User: The target is a Roadblock/LAMTOR2 domain-containing protein from Bursaphelenchus, possibly just one domain of it: MRIVESLENVIKLIPEIQSILIVDRDGVPVAGAGEEGRNRPQLTAAYATALEQANRLNIGEQESWVFQYEASQLVVLHSSPFAIFIMATPNANTGLLRQLRERLQPLLKECQLTIAEAQGTA

The starting design is a 68-residue minibinder: QSEKRRLADRFRRILEEIFPNYEVEASAGVDPDDGTPYLEFLIFRRDDGSPRREELRIIIYLDPDALQ

Predicted structure:
Amino acid sequence: MRIVESLENVIKLIPEIQSILIVDRDGVPVAGAGEEGRNRPQLTAAYATALEQANRLNIGEQESWVFQYEASQLVVLHSSPFAIFIMATPNANTGLLRQLRERLQPLLKECQLTIAEAQGTA
Amino acid sequence: QSEKRRLADRFRRILEEIFPNYEVEASAGVDPDDGTPYLEFLIFRRDDGSPRREELRIIIYLDPDALQ
Repeated sequence: MRIVESLENVIKLIPEIQSILIVDRDGVPVAGAGEEGRNRPQLTAAYATALEQANRLNIGEQESWVFQYEASQLVVLHSSPFAIFIMATPNANTGLLRQLRERLQPLLKECQLTIAEAQGTA
Repeated sequence: QSEKRRLADRFRRILEEIFPNYEVEASAGVDPDDGTPYLEFLIFRRDDGSPRREELRIIIYLDPDALQ
């Protein structure tokens, strides 16, 4: 199975998605698909600041974060040890995007296995 | 319920300090489709006379197992 190909298929099924990026617990990109340059640094910075404050207030573990802005929507799905950043158009169905957290679990398991193989083969 | 409201109000005040020219309205709820608890923040540009307009919405969906 090819991880990037699976992400590309998700974008084909949900055309409102502009990009998907999977990062590890250190924020290092693991896999991605979609349009480069759709990165919204102000939304990403807002997520990082808000996450820091959520941890300070001890609001508990978050399943996902949704940022809705006139020009775009950012959905961040938490699935330890990964996070999935989904950039989408503002008219995208937020509930459908959130469902990807469960639907992508097999893909995340493949990411984890690929990382473990790379680290074990030196 | 009232604990989630308290957390939302505390977070709202922090957001207003970060965005001093904005008003923040906070609420707490449960997603009707899957039962996931959430905090929601509507962020409006504070203006001198114009009708206020929602500029950003932040929704935080909480893991129910972690609310213990």

Where do they meet?

Reply: Structures and outcomes alike are computed here, with a predicted interface deciding each verdict in place of an assay. The binder's third strand pairs, backbone to backbone, with the target strand running from Glu63 to Tyr69. Its first helix lies against target Thr49, Ala50, Gln53, Ala54 and Leu57, and reaches target Ile59 in the following loop. Binder Asp31 and Asp34 form salt bridges with target Arg98. From here on, residues belong to the binder unless marked as the target's.

User: What do I60F, Y61W and A66K do together?

Reply: Predicted affinity falls sharply. In the starting third strand, Ile60 rests on target Gln62 and Trp65, and Tyr61 on target Val66 and Arg98, while Ala66 meets the target loop. The variant has no reliable placement, so crowding by the larger side chains is only a guess.

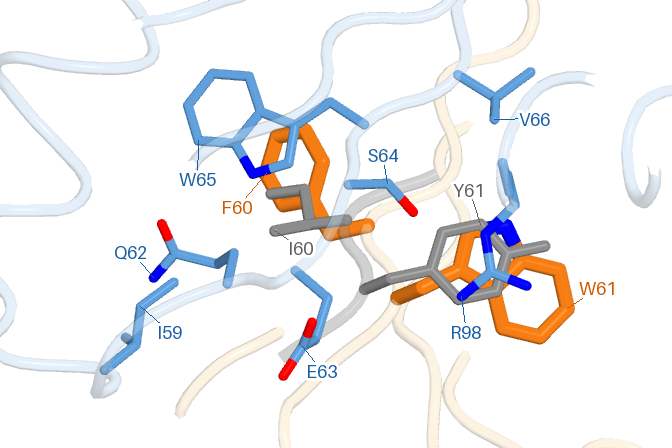
Y61W and I60F near target Gln62, Trp65, Val66 and Arg98, with old side chains gray, new ones orange and target residues blue. The close-ups each come from a single predicted structure, whose polar contacts are dashed; the text follows the consensus of the predictions, so the two can differ.

User: What about T36Q, L56S and D63K?

Reply: This variant is expected to be a weaker binder. Gln36, in the second strand, gains hydrogen bonds to target Glu63 and Arg98, and loop residue Lys63 adds a salt bridge to target Glu61. However, position 56 in the third strand trades target Phe67 for Tyr69. Losing leucine's nonpolar packing may outweigh the polar gains.

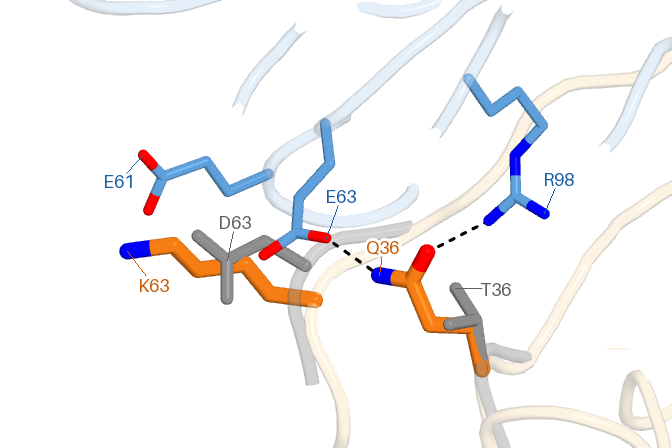
D63K and T36Q with target Glu61, Glu63 and Arg98.

User: And R10Y with I58M?

Reply: The modelled interaction gets weaker. In the helix, Arg10 only grazes target Leu57, whereas tyrosine lies against it and hydrogen-bonds to target Gln53. Met58 keeps isoleucine's partners, target Trp65 and Phe67. The cost may lie elsewhere, since Ile14, Leu62 and Asp63 each lose some packing.

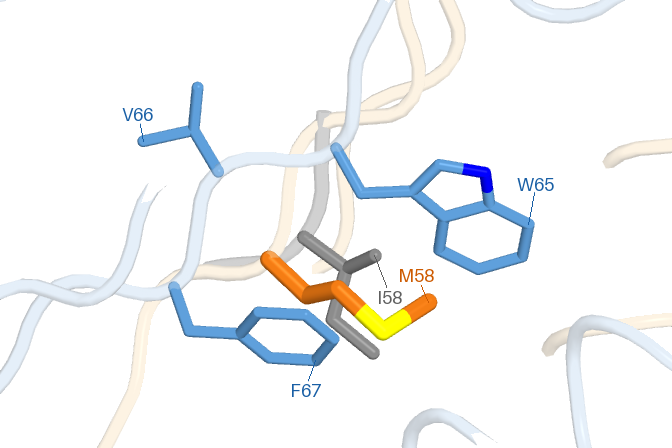
I58M beside target Trp65, Val66 and Phe67.

User: How do L7K and R12K fare?

Reply: The pair is predicted to be deleterious. Lys7 keeps leucine's contact with target Ile59 and adds a hydrogen bond to its backbone, while position 12, also in the helix, has no lasting contact either way. Asp31 loses its salt bridge to target Arg98, which may contribute.

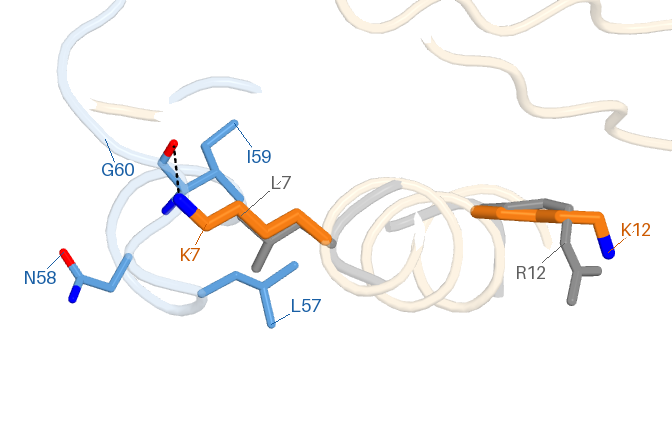
L7K and R12K, shown with target Leu57, Asn58, Ile59 and Gly60.

User: What if L7K comes with I14A?

Reply: Predicted affinity rises, and this becomes the working design. Lys7 again bonds to the backbone of target Ile59. Ile14 leans on target Gln53 and Leu57, which alanine merely brushes. Lysine suits the loop, offering a carbon chain for packing and an amine for a carbonyl, but its two variants diverge, so the accompanying swap evidently matters. A smaller residue at 14 may let the helix settle better.

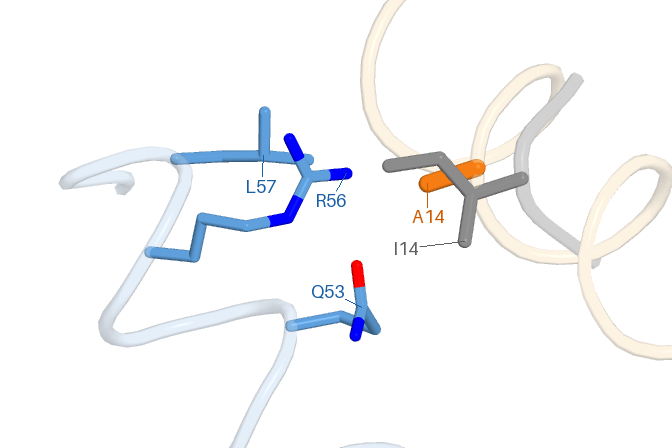
I14A facing target Gln53, Arg56 and Leu57.

User: From there, what do F11I, I59E and L62A do?

Reply: The variant is far inferior by the score. Phe11 spans target Ala50, Gln53, Ala54, Ile59 and Trp65, whereas isoleucine reaches only target Leu57. Glu59 keeps its backbone bond to target Val66 but stops packing there, and Ala62 hardly reaches target Gln62. All three swaps shed nonpolar contact, so the blame may be shared.

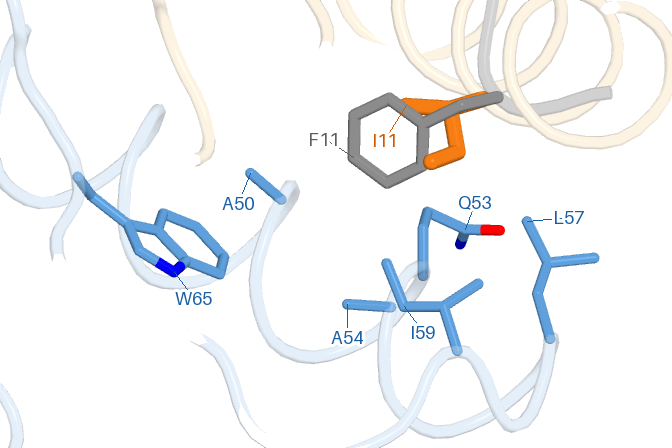
F11I among target Ala50, Gln53, Ala54, Leu57 and Trp65.

User: What happens with I60Y and L62H?

Reply: The modelled interaction gets much weaker. Tyr60 retains isoleucine's partners, target Ile59, Gln62 and Trp65, but His62 gives up leucine's contact with target Gln62. Asp63 also loses its backbone bond to target Glu61, suggesting that this end of the strand is pushed out of place.

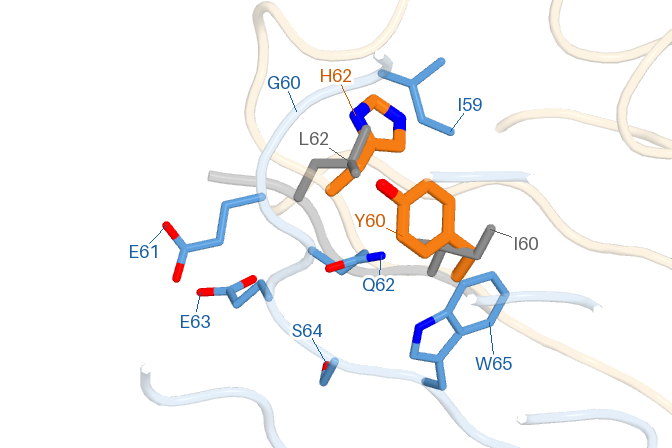
I60Y and L62H along target Ile59 through Trp65.

User: And L39F with Y61Q?

Reply: Predicted affinity falls. Phe39, in the second strand, makes fuller contact with target Ile59 than leucine does, but Ile60 loses that same partner. Gln61 keeps the backbone pairing and adds a hydrogen bond to target Ser64, yet leaves target Val66, which an aromatic ring probably covers better.

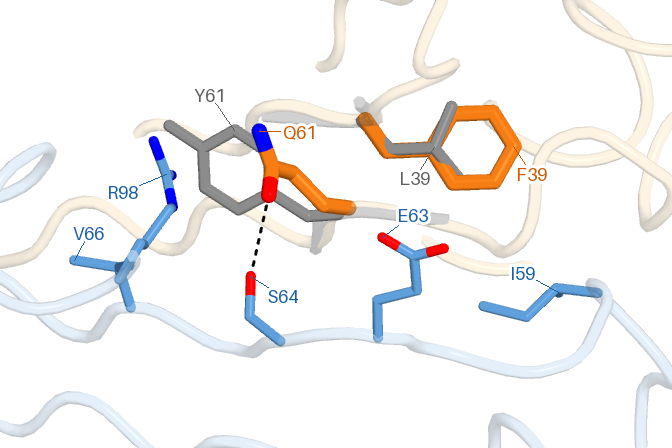
Y61Q and L39F with target Ile59, Ser64, Val66 and Arg98.

User: How about L56I, I60Y and L62V?

Reply: These swaps are predicted to be strongly deleterious. The original strand residues touch target Phe67, Ile59, Gln62 and Trp65, but the variant's position is too uncertain to assign contacts. An aromatic residue at 60 again accompanies a large drop, hinting at limited room there.

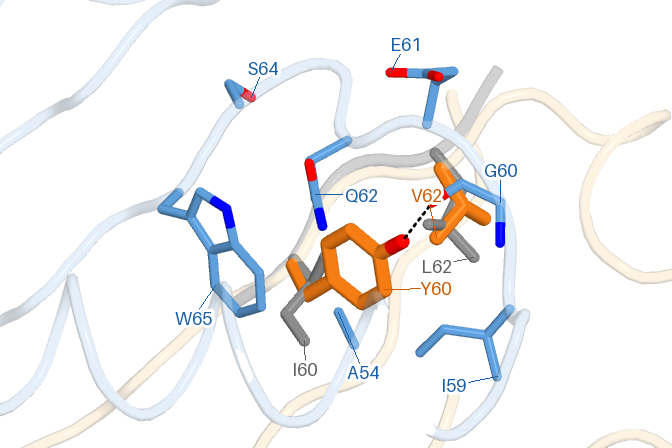
I60Y and L62V near target Ile59, Gln62 and Trp65.

User: What comes of L56I, Y61F and A66L?

Reply: The result is inferior by the score. Phe61 preserves tyrosine's contacts, so the missing hydroxyl is no obvious culprit. Position 56 shifts from target Phe67 to Tyr69, position 66 shifts from target Gly60 to Glu61, and Ile60 leaves target Ile59. Any of these could contribute.

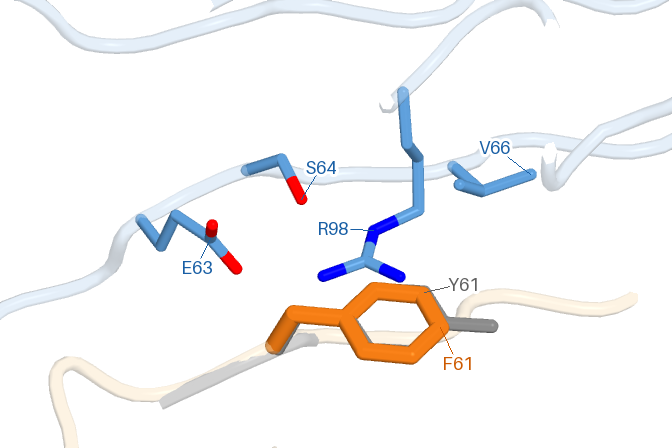
Y61F beside target Glu63, Ser64, Val66 and Arg98.

User: And R10E, I60E and Y61W?

Reply: This is expected to be a much weaker binder, and no dependable arrangement emerges. Glu60 would put a charge where isoleucine meets the nonpolar target Ile59 and Trp65, which is plausibly costly. The bulkier ring at 61 and the charge reversal at 10 could also matter.

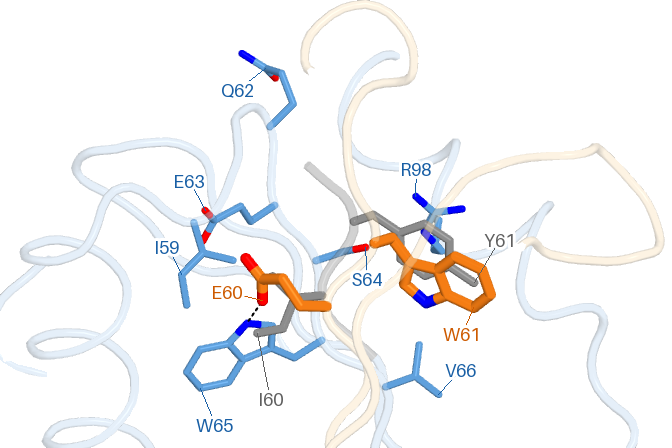
Y61W and I60E with target Ile59, Trp65, Val66 and Arg98.

User: What do R10F, F11A and L39K give?

Reply: Predicted affinity falls steeply, and the complex cannot be modelled with confidence. Arg10 and Leu39 only skim the target in the working design, so removing the well-embedded Phe11 ring is the likeliest cause, though it is not tested alone.

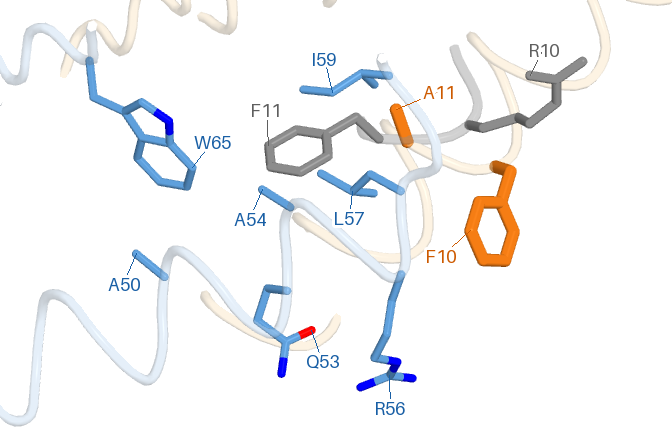
F11A and R10F near target Ala50, Gln53, Ala54, Leu57 and Trp65.

User: What about D9E, R10K and D63T?

Reply: The modelled interaction gets stronger, and all three swaps join the working design. Lys10 hydrogen-bonds to the backbone of target Leu57, a residue arginine only grazes. Thr63 keeps the backbone bond to target Glu61 and adds packing against target Glu63; removing a negative charge beside two glutamates may also help. Position 9 makes no stable contact, and no single swap can be credited.

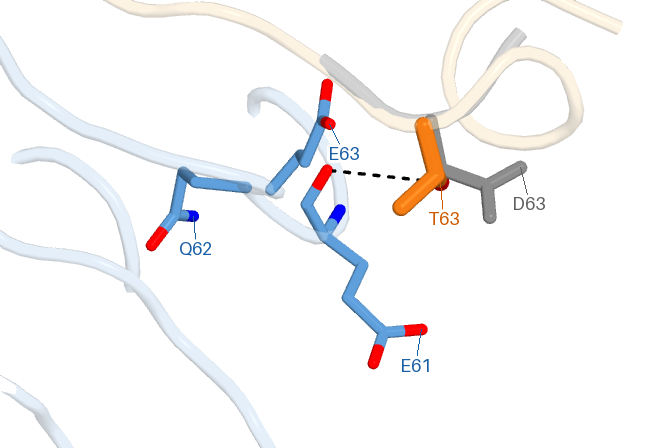
D63T next to target Glu61, Gln62 and Glu63.

User: On that design, what do K7L, I58V and I59Y do?

Reply: They are predicted to be deleterious. Leu7 still touches target Ile59 but cannot make lysine's hydrogen bond. Val58 meets target Trp65 and Phe67 with a smaller side chain. Tyr59 adds packing against target Val66 and Gln68, apparently too little to compensate.

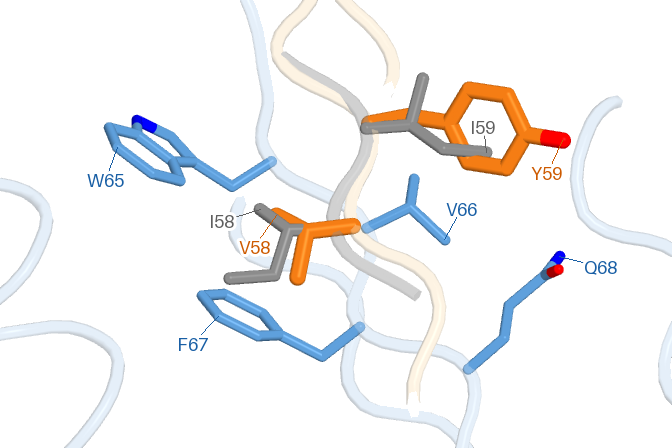
I59Y and I58V along target Trp65 through Gln68.

User: And F11I with L56M?

Reply: Predicted affinity falls a long way. Ile11 touches target Leu57 and Ile59 but misses phenylalanine's other partners, target Ala50, Gln53, Ala54 and Trp65. Met56 keeps target Tyr69 and loses target Phe67. A short, branched residue at 11 seems unable to bridge the target's helix and strand.

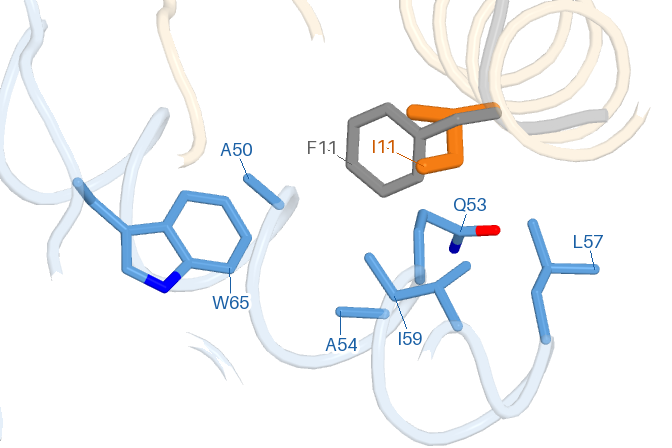
F11I with target Ala50, Ala54, Leu57, Ile59 and Trp65.

User: How do K10A, I18V and L62V fare?

Reply: A weaker binder is expected. Val18 still meets target Thr49 and Gln53, and Val62 still meets target Gln62. Ala10 rests against target Leu57 without lysine's hydrogen bond, and Lys7 loses its own bond to target Ile59. Those missing bonds offer a plausible explanation.

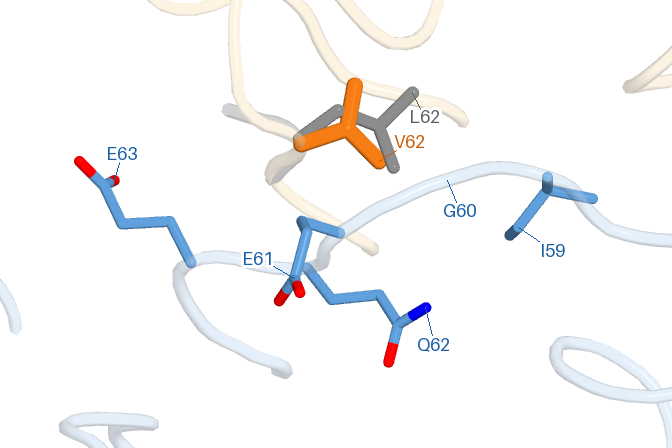
L62V beside target Ile59 through Glu63.

User: What happens with F11M, E16K and I18A?

Reply: The combination is predicted to be about neutral, so the working design stays. Met11 keeps target Gln53, Ala54 and Ile59 and gains target Leu57, while losing target Ala50 and Trp65. Ala18 largely withdraws from target Thr49 and Gln53, and position 16 has no lasting contact. Flexible methionine may replace much of the ring, helped by new packing from Ala14 and Leu15.

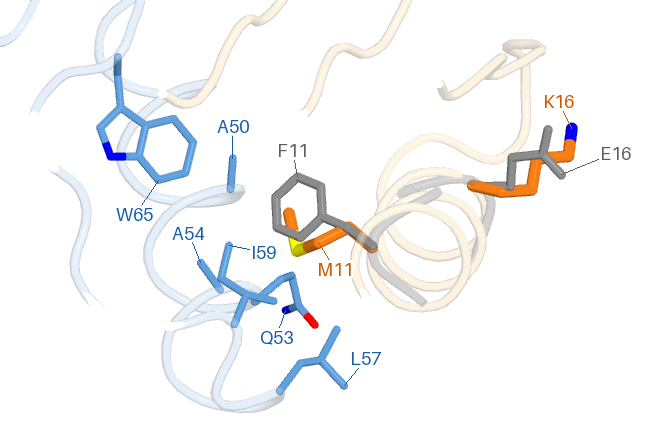
F11M and E16K, shown with target Gln53, Ala54, Leu57 and Ile59.

User: Which design is best overall?

Reply: The one carrying L7K, D9E, R10K, I14A and D63T has a confidently modelled interface and is expected to be a far stronger binder than the start. Its sequence is: QSEKRRKAEKFRRALEEIFPNYEVEASAGVDPDDGTPYLEFLIFRRDDGSPRREELRIIIYLTPDALQ

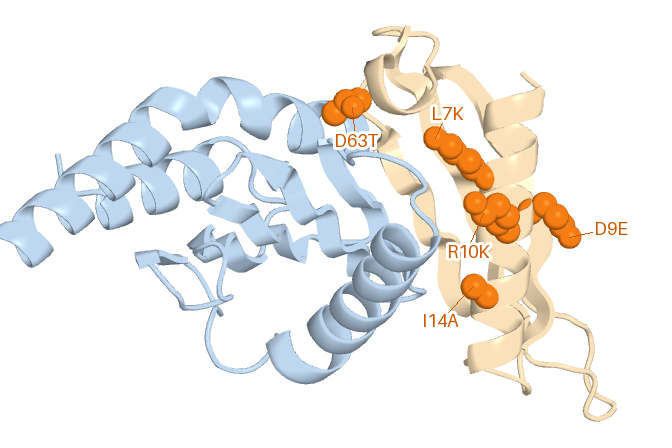
The whole final complex, with the target pale blue, the binder pale orange and the changed side chains as orange spheres.

User: What does this target want from a binder?

Reply: The predictions favor a strand and adjoining loop whose backbone, at positions 57, 59, 61 and 63, pairs with the target from Gln68 back to Glu61. Along it they favor Leu56 and Ile58 against target Phe67, Ile60 against target Ile59 and Trp65, an aromatic Tyr61 over target Val66, and Leu62 against target Gln62. Uncharged Thr63 sits by the target's glutamates, while Asp31 and Asp34 pair with target Arg98.

On the helix, they favor a large nonpolar residue at 11, phenylalanine or perhaps methionine, together with a small residue at 14 and lysines at 7 and 10 that reach the target's backbone.

They disfavor isoleucine or alanine at 11, aromatic or charged residues at 60, tryptophan at 61, replacing the leucines at 56 and 62, and trading the strand's nonpolar packing for polar contacts. Because every variant combines swaps, each of these preferences is an inference.